# Nanobody against bacterial uS8: the CDR mutations

The target is the bacterial small ribosomal subunit protein uS8, which binds ribosomal RNA. The binder is a nanobody, with residues in both chains numbered sequentially along the sequence shown, not by an antibody scheme.

Target, uS8: MSVTDPIADLLTRIRNAYGAMHSTVTVSPSRMREALLHILDEEGYISGFSKDGDNIVVDLKYHENKAVVAGLKRVSKPGRRIYVGVKSIPSVQNGLGICILSTSRGILEGKKAAEIGVGGELLCEIW

Starting design: QVQLQESGGGLVQPGGSLRLSCAASGTTFSRYTFGWYRQAPGKERELVASIKRFGRKIYAESVEGRFTISRDNVKNTLYLQMNSLKPEDTAMYYCRDLFYDSWGQGTQVTVSS

This is the structural model for those sequences.
Amino acid sequence: MSVTDPIADLLTRIRNAYGAMHSTVTVSPSRMREALLHILDEEGYISGFSKDGDNIVVDLKYHENKAVVAGLKRVSKPGRRIYVGVKSIPSVQNGLGICILSTSRGILEGKKAAEIGVGGELLCEIW
Amino acid sequence: QVQLQESGGGLVQPGGSLRLSCAASGTTFSRYTFGWYRQAPGKERELVASIKRFGRKIYAESVEGRFTISRDNVKNTLYLQMNSLKPEDTAMYYCRDLFYDSWGQGTQVTVSS
Repeated sequence: MSVTDPIADLLTRIRNAYGAMHSTVTVSPSRMREALLHILDEEGYISGFSKDGDNIVVDLKYHENKAVVAGLKRVSKPGRRIYVGVKSIPSVQNGLGICILSTSRGILEGKKAAEIGVGGELLCEIW
Repeated sequence: QVQLQESGGGLVQPGGSLRLSCAASGTTFSRYTFGWYRQAPGKERELVASIKRFGRKIYAESVEGRFTISRDNVKNTLYLQMNSLKPEDTAMYYCRDLFYDSWGQGTQVTVSS
């Protein structure tokens, strides 16, 4: 069975693993999944990720037995794409969270996209 | 396939400085997180510092303010500037590619009066 929304699949696997208090979650590699994982890692929402055979193992991050990720939301979907300009990039949770965009300059965190002056497809929000 | 070669270790007095280098090949250096780890005799290997793809740096509490990690994506080289060295910093220092889980052979740092 093919995956029709690899981004939603990645977010769901991470959400479910956090809900189960797992230390890791295994995901299939792809350019898009790696790009999202790099941003989550940089922003401190996961502890890291690494190659494990044909898969990627994501190290989940907890603080005092609580997941550091409070929520993940898929915004733009294959059947309903959402685009934002630079001025319309959302401030997730009053700046306490992040959003991730697909832009002409690659996959970027929202504040970084605003800094370099590009908008794009609003992929997801994490808080 | 990933090859990491550390250099710059040595003997230094307390309060001194050293700069470690790690030359990387066989990987897309600019794309992945790299880090410095150390292992003192009789102790477990521990993270000293890491630097992520977009430049976020993480330091162990024991070295924060004294050590600085940096990367040169043109030369594919990872650096660790170690200032205000203490005898407790004595260890074998290792470079690591955190995505492929590859390690260098290490470089010895010895801080003694």

The starting design sits across a helix and a neighboring group of strands. CDR1 and CDR2 face the helix side. R31 hydrogen-bonds to the target's H38 through its backbone, and Y32 and R53 lie against H38. K52 forms a salt bridge with the target's D41, while F54 touches H38 and E42. R56 reaches E42 through both its side chain and its backbone. CDR3 covers the strands: F99 rests on the target's F49, S50, K51 and I56 and pairs with K51 backbone to backbone, and Y100 also lies on K51.

Structures and outcomes here are all computed from modeled complexes, not measured. Whether any of these designs really binds is unknown. Each trial is compared with the incumbent, the best design so far.

## Trial 1: R53D

In our computational screen, R53D is predicted to weaken binding greatly, so the starting design stays the incumbent. R53 is in CDR2, where its side chain lies against the target's H38 and its backbone hydrogen-bonds to E42. With D53, the model finds no placement it can trust, so there are no new contacts to read. A likely reason is charge: aspartate brings a negative group to a stretch of target that already holds D41 and E42.

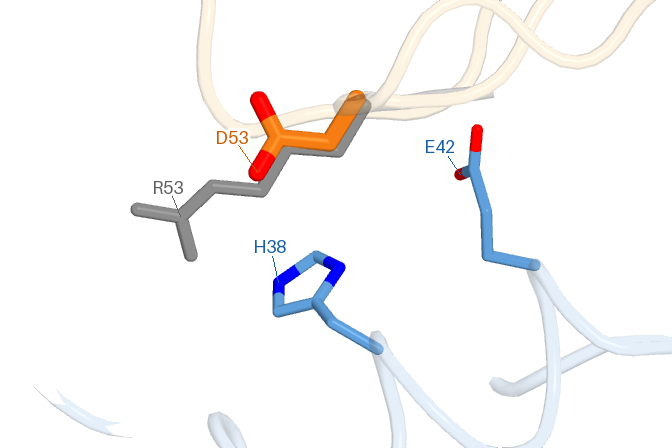
Close-up of R53D laid onto the earlier design's pose, with the old side chain gray, the new one orange and the target's H38 and E42 blue. The close-ups each come from a single predicted structure, whose polar contacts are dashed; only those that persist from model to model count as bonds in the text.

## Trial 2: F99R

Against the incumbent, F99R is predicted to leave a much poorer binder, and it is not carried forward. F99 is the CDR3 residue that covers the target's F49, S50, K51 and I56. R99 gives no reliable pose. The mutation trades an aromatic ring for a positive charge beside the target's K51, also positive, which probably suits this surface badly.

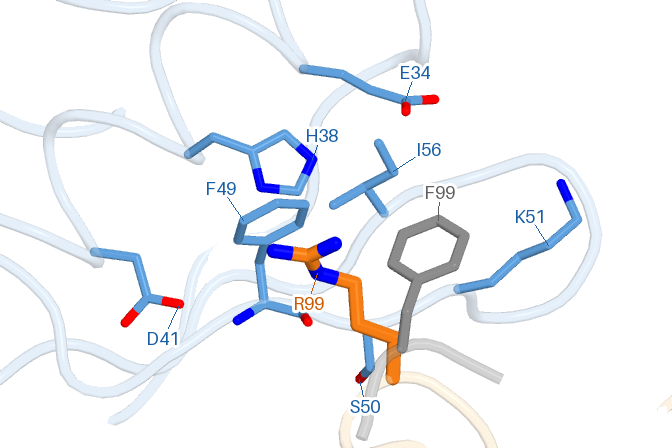
Close-up of F99R laid onto the earlier design's pose, with the target's E34, H38, D41, F49, S50, K51 and I56.

## Trial 3: R56Y

Tried R56Y; binding to the target drops sharply, per model, and the incumbent stays. R56, in CDR2, holds the target's E42 in three ways: a backbone hydrogen bond, a side-chain hydrogen bond to E42's backbone, and direct packing. Y56 yields no dependable pose. Tyrosine lacks arginine's positive charge, which plausibly matters next to an acidic residue.

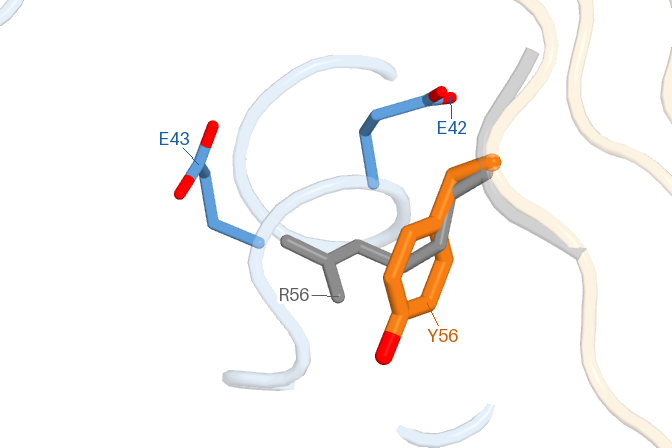
Close-up of R56Y laid onto the earlier design's pose, with the target's E42 and E43.

## Trial 4: L98E

In the L98E variant, the binder's hold on the target is predicted to be stronger, and this design becomes the incumbent. Residue 98 is in CDR3, and both L98 and E98 make only light contact with the target's F49 and S50. Elsewhere, R56 gains a hydrogen bond to the backbone of the target's D41 but comes near K61, which is also positive, and Y32 loses its contact with H38. These mixed changes don't explain the gain.

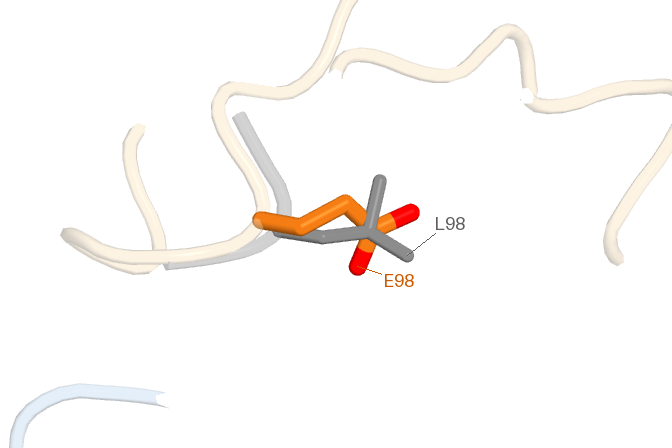
Close-up of L98E, with no target residue close enough to be drawn.

## Trial 5: E98R and F99Y

In our computational screen, E98R with F99Y is predicted to strengthen binding, and the pair is carried forward. In CDR3, R98 now lies against the target's G48 and forms a salt bridge with D59, neither of which E98 did. Y99 keeps F49, S50 and K51, along with the backbone pairing to K51, but loses I56. R56 gives up its hydrogen bond to D41's backbone. The opposite charges of R98 and D59 may help, but the two mutations arrive together, so neither can be credited alone.

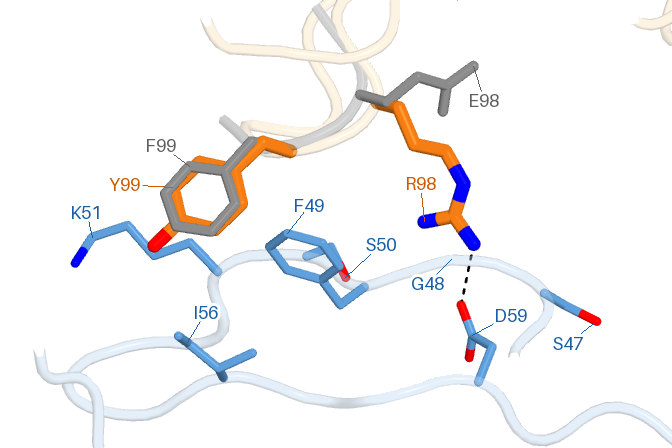
Close-up of F99Y and E98R, with the target's S47, G48, F49, S50, K51, I56 and D59.

## Trial 6: F54L

Against the incumbent, F54L is predicted to leave a much poorer binder, and it is dropped. F54 sits in CDR2, touching the target's H38 and E42 and hydrogen-bonding to E42 through its backbone. L54 gives no pose worth trusting. Leucine is smaller and has no aromatic ring, which may leave this spot less well covered.

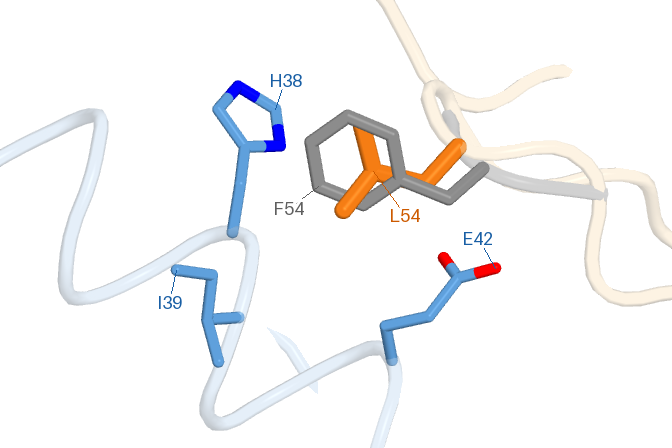
Close-up of F54L, with the target's H38, I39 and E42.

## Trial 7: R53A

Tried R53A; binding to the target falls a long way, per model, and the incumbent stays. A53 still touches the target's H38, but the backbone hydrogen bond from position 53 to E42 is gone, as is the one from G55. F54 gains contact with I39. The lost hydrogen bonds to E42 are the likeliest cause, and the new contact doesn't appear to make up for them.

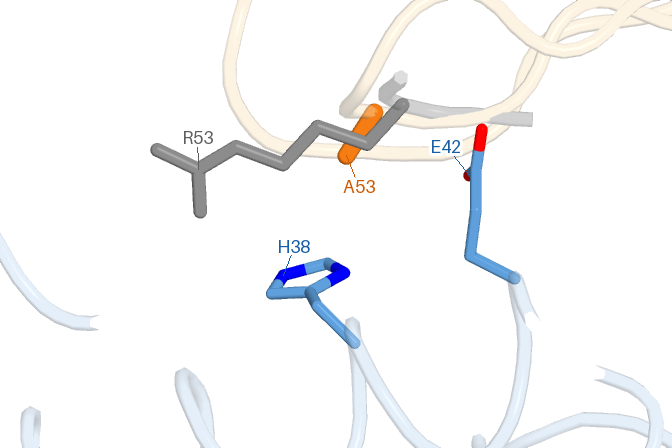
Close-up of R53A, with the target's H38 and E42.

## Trial 8: F29V

In the F29V variant, the binder's hold on the target is predicted to be stronger, and this becomes the incumbent. Residue 29 is in CDR1 and has no steady contact with the target as either phenylalanine or valine. The changes appear nearby: T33 gains a hydrogen bond to the target's D41, and F54 now reaches I39. Any benefit is therefore probably indirect, though the contacts don't show how it arises.

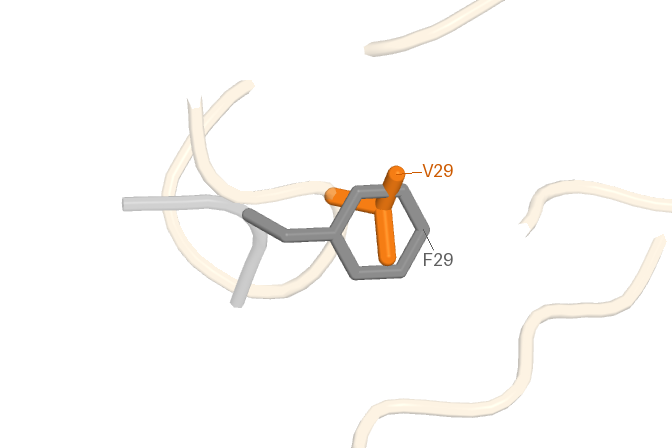
Close-up of F29V, with no target residue close enough to be drawn.

## Trial 9: F54L and Y99W

In our computational screen, F54L with Y99W is predicted to weaken binding greatly, and the incumbent stays. In CDR2, L54 keeps the target's E42 but loses H38 and I39, which F54 touched. In CDR3, W99 keeps all of Y99's contacts and adds I56. R53 also loses its backbone hydrogen bond to E42. The smaller side chain at 54 may cost helix contact, but this trial can't separate the two mutations.

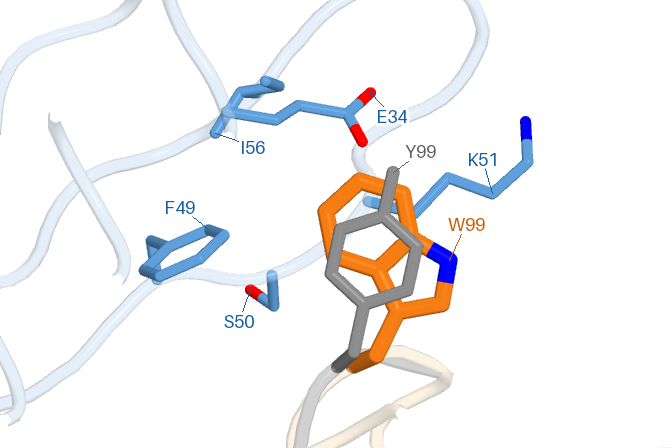
Close-up of Y99W, with the target's E34, F49, S50, K51 and I56.

## Trial 10: F54L

Against the incumbent, F54L is predicted to leave a poorer binder, so it is not kept. This tests one half of the previous pair alone. L54 still meets the target's I39 and E42 and keeps its backbone hydrogen bond, but it loses H38. T33's hydrogen bond to D41 and R53's to E42 disappear too. Leucine's smaller reach fits the loss of H38, and the drop is less severe than for the pair.

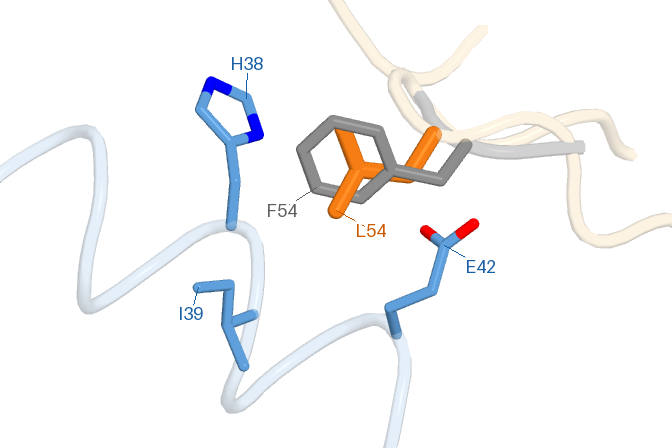
Close-up of F54L, with the target's H38, I39 and E42.

## Trial 11: Y99W

Tried Y99W; binding to the target drops, per model, and the incumbent stays. This is the other half of the pair. W99 keeps the target's F49, S50 and K51, holds the backbone pairing and gains I56, while F54 loses I39. The larger ring system may crowd its surroundings, but the contacts at position 99 don't explain the result.

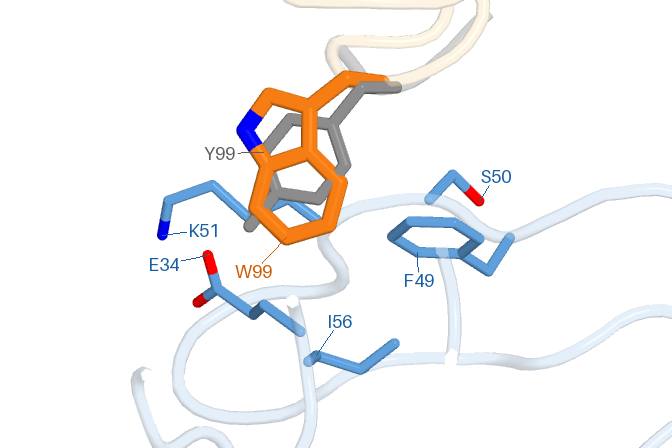
Close-up of Y99W, with the target's E34, F49, S50, K51 and I56.

## Trial 12: K52F

In the K52F variant, the binder's hold on the target is predicted to be much weaker, and the mutation is dropped. K52, in CDR2, lies against the target's D41 and E42 and forms a salt bridge with D41. F52 still touches both residues but can't form that salt bridge. The whole pose shifts: R98 now pairs with D41, while T33, R53 and F54 each lose a contact on the helix side. Losing a positive charge beside two acidic residues is the likely problem.

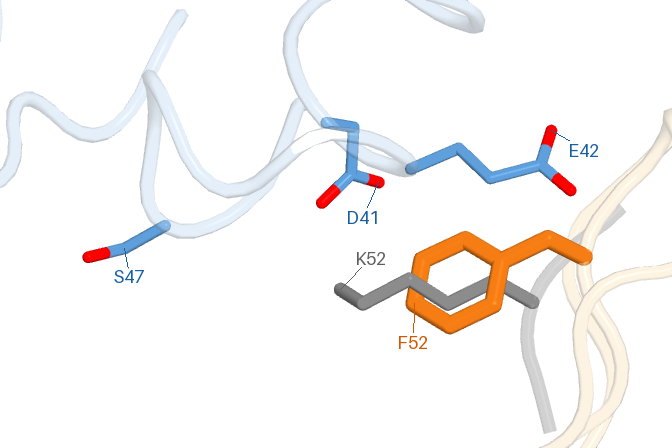
Close-up of K52F, with the target's D41, E42 and S47.

## Trial 13: F54K

In our computational screen, F54K is predicted to weaken binding greatly, and the incumbent stays. K54 keeps the backbone hydrogen bond to the target's E42 and still touches that residue, but it loses H38 and I39. G55 loses its hydrogen bond to E42, and R98 comes away from G48. Lysine's charged end is probably a poor replacement for an aromatic ring against I39, even with E42 close by.

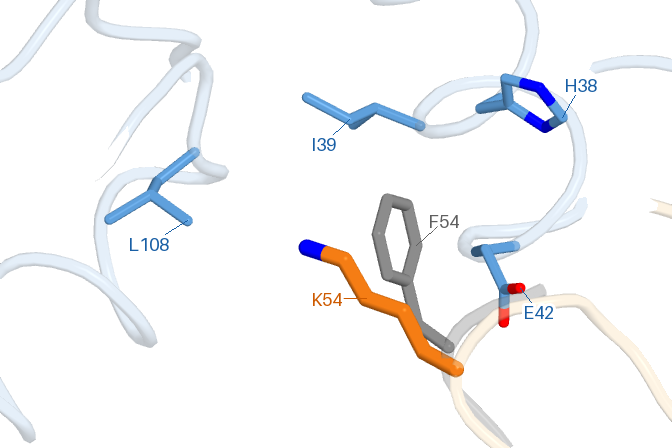
Close-up of F54K, with the target's H38, I39, E42 and L108.

## Trial 14: F34M, R53A and F54L

Against the incumbent, F34M, R53A and F54L together are predicted to leave a better binder, and all three are carried forward. Residue 34, in CDR1, has no steady target contact before or after. In CDR2, A53 still touches the target's H38 but loses its hydrogen bonds to H38 and E42. L54 keeps H38, I39 and E42 without its backbone hydrogen bond. CDR1 gains most: R31 forms a salt bridge with E34 and a backbone hydrogen bond to H38, and Y32 hydrogen-bonds to E34. The opposite charges of R31 and E34 may offset the losses in CDR2. R53A and F54L each fared worse alone on earlier designs, so the gain belongs only to the combination.

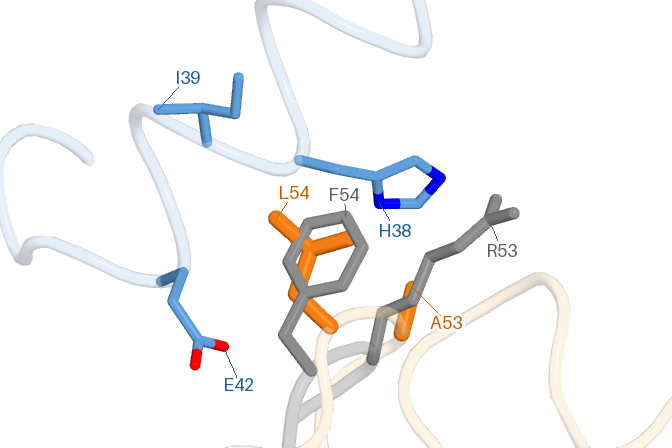
Close-up of F54L and R53A, with the target's H38, I39 and E42.

## Trial 15: L54Y

Tried L54Y; binding to the target drops, per model, and the incumbent stays. Y54 touches the same target residues as L54 (H38, I39 and E42) and regains the backbone hydrogen bond to E42. Around it, Y32 loses H38, K52 loses its hydrogen bond to D41's backbone, and R56 loses its backbone hydrogen bond to E42. The bulkier tyrosine may disturb these neighbors.

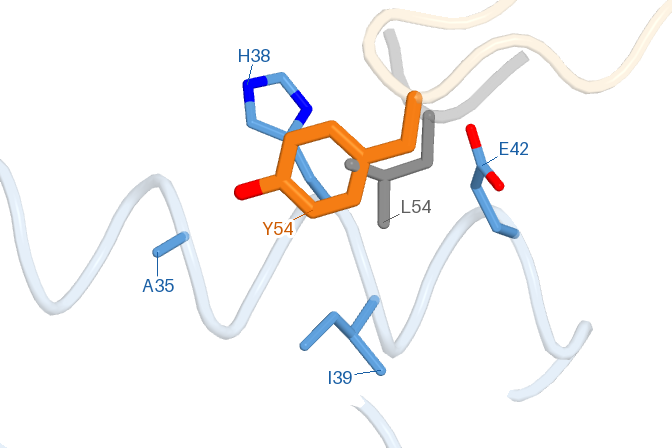
Close-up of L54Y, with the target's A35, H38, I39 and E42.

## Trial 16: Y99Q

In the Y99Q variant, the binder's hold on the target is predicted to be much weaker, and the incumbent stays. Y99 now covers the target's F49, S50, K51 and I56 and pairs with K51's backbone. Q99 leaves the model without a credible pose. Glutamine is polar and has no ring, so it probably covers F49 and I56 poorly.

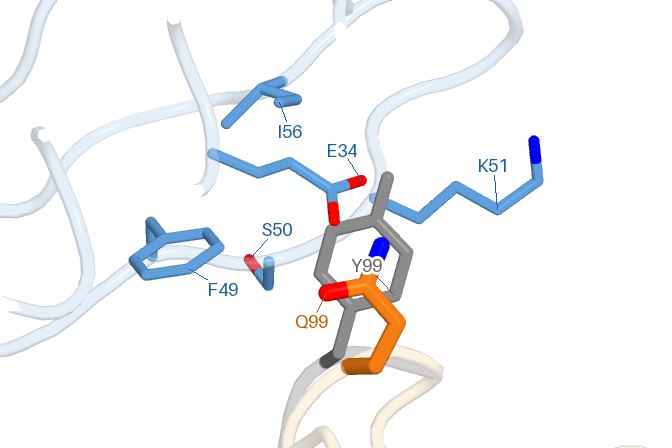
Close-up of Y99Q laid onto the earlier design's pose, with the target's E34, F49, S50, K51 and I56.

## Trial 17: R31N, Y32H and Y99R

In our computational screen, R31N, Y32H and Y99R together are predicted to weaken binding greatly, and none is kept. In CDR1, the incumbent's R31 forms a salt bridge with the target's E34, and Y32 touches E34, H38 and F49. In CDR3, Y99 covers the strands. No believable pose emerges with all three changed. R99 again puts a positive charge near K51, a plausible problem, but the trial can't divide the loss among the three.

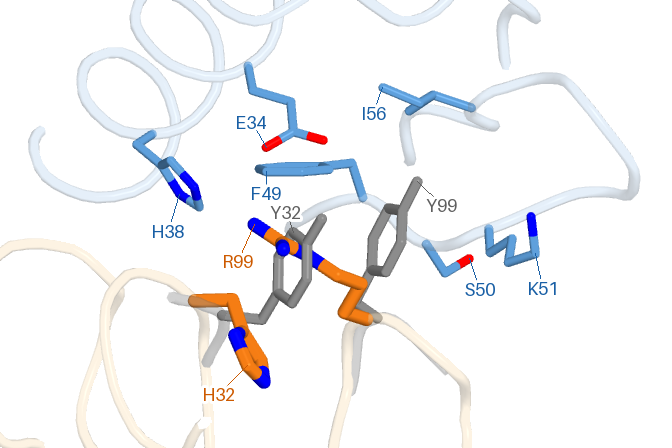
Close-up of Y99R and Y32H laid onto the earlier design's pose, with the target's E34, H38, F49, S50, K51 and I56.

## Trial 18: R56Y

Against the incumbent, R56Y is predicted to leave a much poorer binder, and it is dropped. This time the model does give a pose. Y56 still lies against the target's E42, but both of R56's hydrogen bonds to that residue are gone, and Y32 loses H38. Contact alone seems not to replace arginine's charge and hydrogen bonding here.

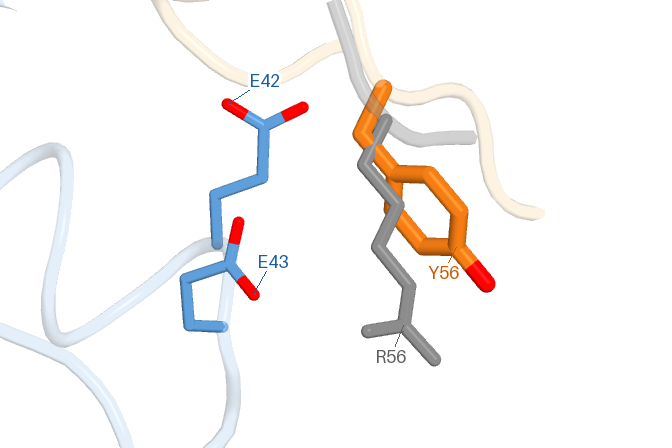
Close-up of R56Y, with the target's E42 and E43.

## Trial 19: Y99I

Tried Y99I; binding to the target falls a long way, per model, and the incumbent stays. I99 keeps the target's F49, S50 and K51 and the backbone pairing, but loses I56. In CDR1, R31 loses its backbone hydrogen bond to H38, and Y32 comes away from E34 and F49. Isoleucine is greasy but not aromatic, which suggests that the ring itself matters here.

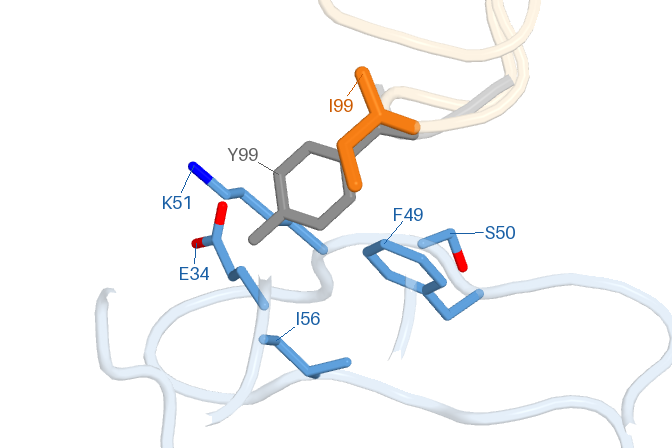
Close-up of Y99I, with the target's E34, F49, S50, K51 and I56.

## The best design

The best design overall is the one from trial 14. It differs from the start by F29V, F34M, R53A, F54L, L98R and F99Y, and its binding is predicted to be far stronger. R98 also hydrogen-bonds to the backbone of the target's S47 in this model.

Final design: QVQLQESGGGLVQPGGSLRLSCAASGTTVSRYTMGWYRQAPGKERELVASIKALGRKIYAESVEGRFTISRDNVKNTLYLQMNSLKPEDTAMYYCRDRYYDSWGQGTQVTVSS

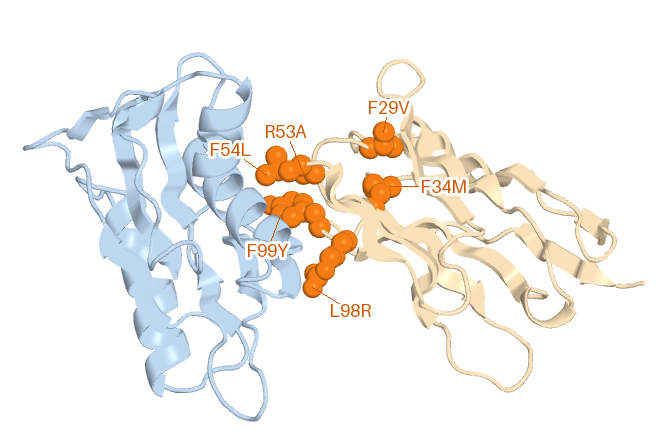
The whole final complex, with the target pale blue, the binder pale orange and the side chains that differ from the start shown as orange spheres.

## What this target wants from a binder

The predictions favor a binder that sets positive side chains against the helix side's acidic residues and an aromatic ring against the strands.

Position 99 carries the strand side, over the target's F49, S50, K51 and I56. It favors phenylalanine or tyrosine. Tryptophan is predicted to be worse, and isoleucine and glutamine far worse. Arginine also fares far worse, once alone and once in a group. Next to it, R98 can pair with D59, though its gain came together with F99Y. The earlier gain from L98E shows that charge alone doesn't explain this position.

Positions 52 and 56 favor positive side chains, lysine near D41 and arginine at E42. Phenylalanine at 52 and tyrosine at 56 keep some contact yet are predicted to be far worse.

Positions 53 and 54 depend on their surroundings. Aspartate at 53 is best avoided beside D41 and E42. Alanine there and leucine at 54 look poor when tried alone but are part of the best design, where F34M joins them. Position 54 needs to cover H38 and I39. Lysine loses both, and in the best design tyrosine is predicted to be worse than leucine.

In CDR1, R31 and Y32 engage E34 and H38 and look worth keeping, but they were changed only alongside Y99R, so their own importance is untested. Position 29 shows that a residue without steady target contact can still shift the prediction.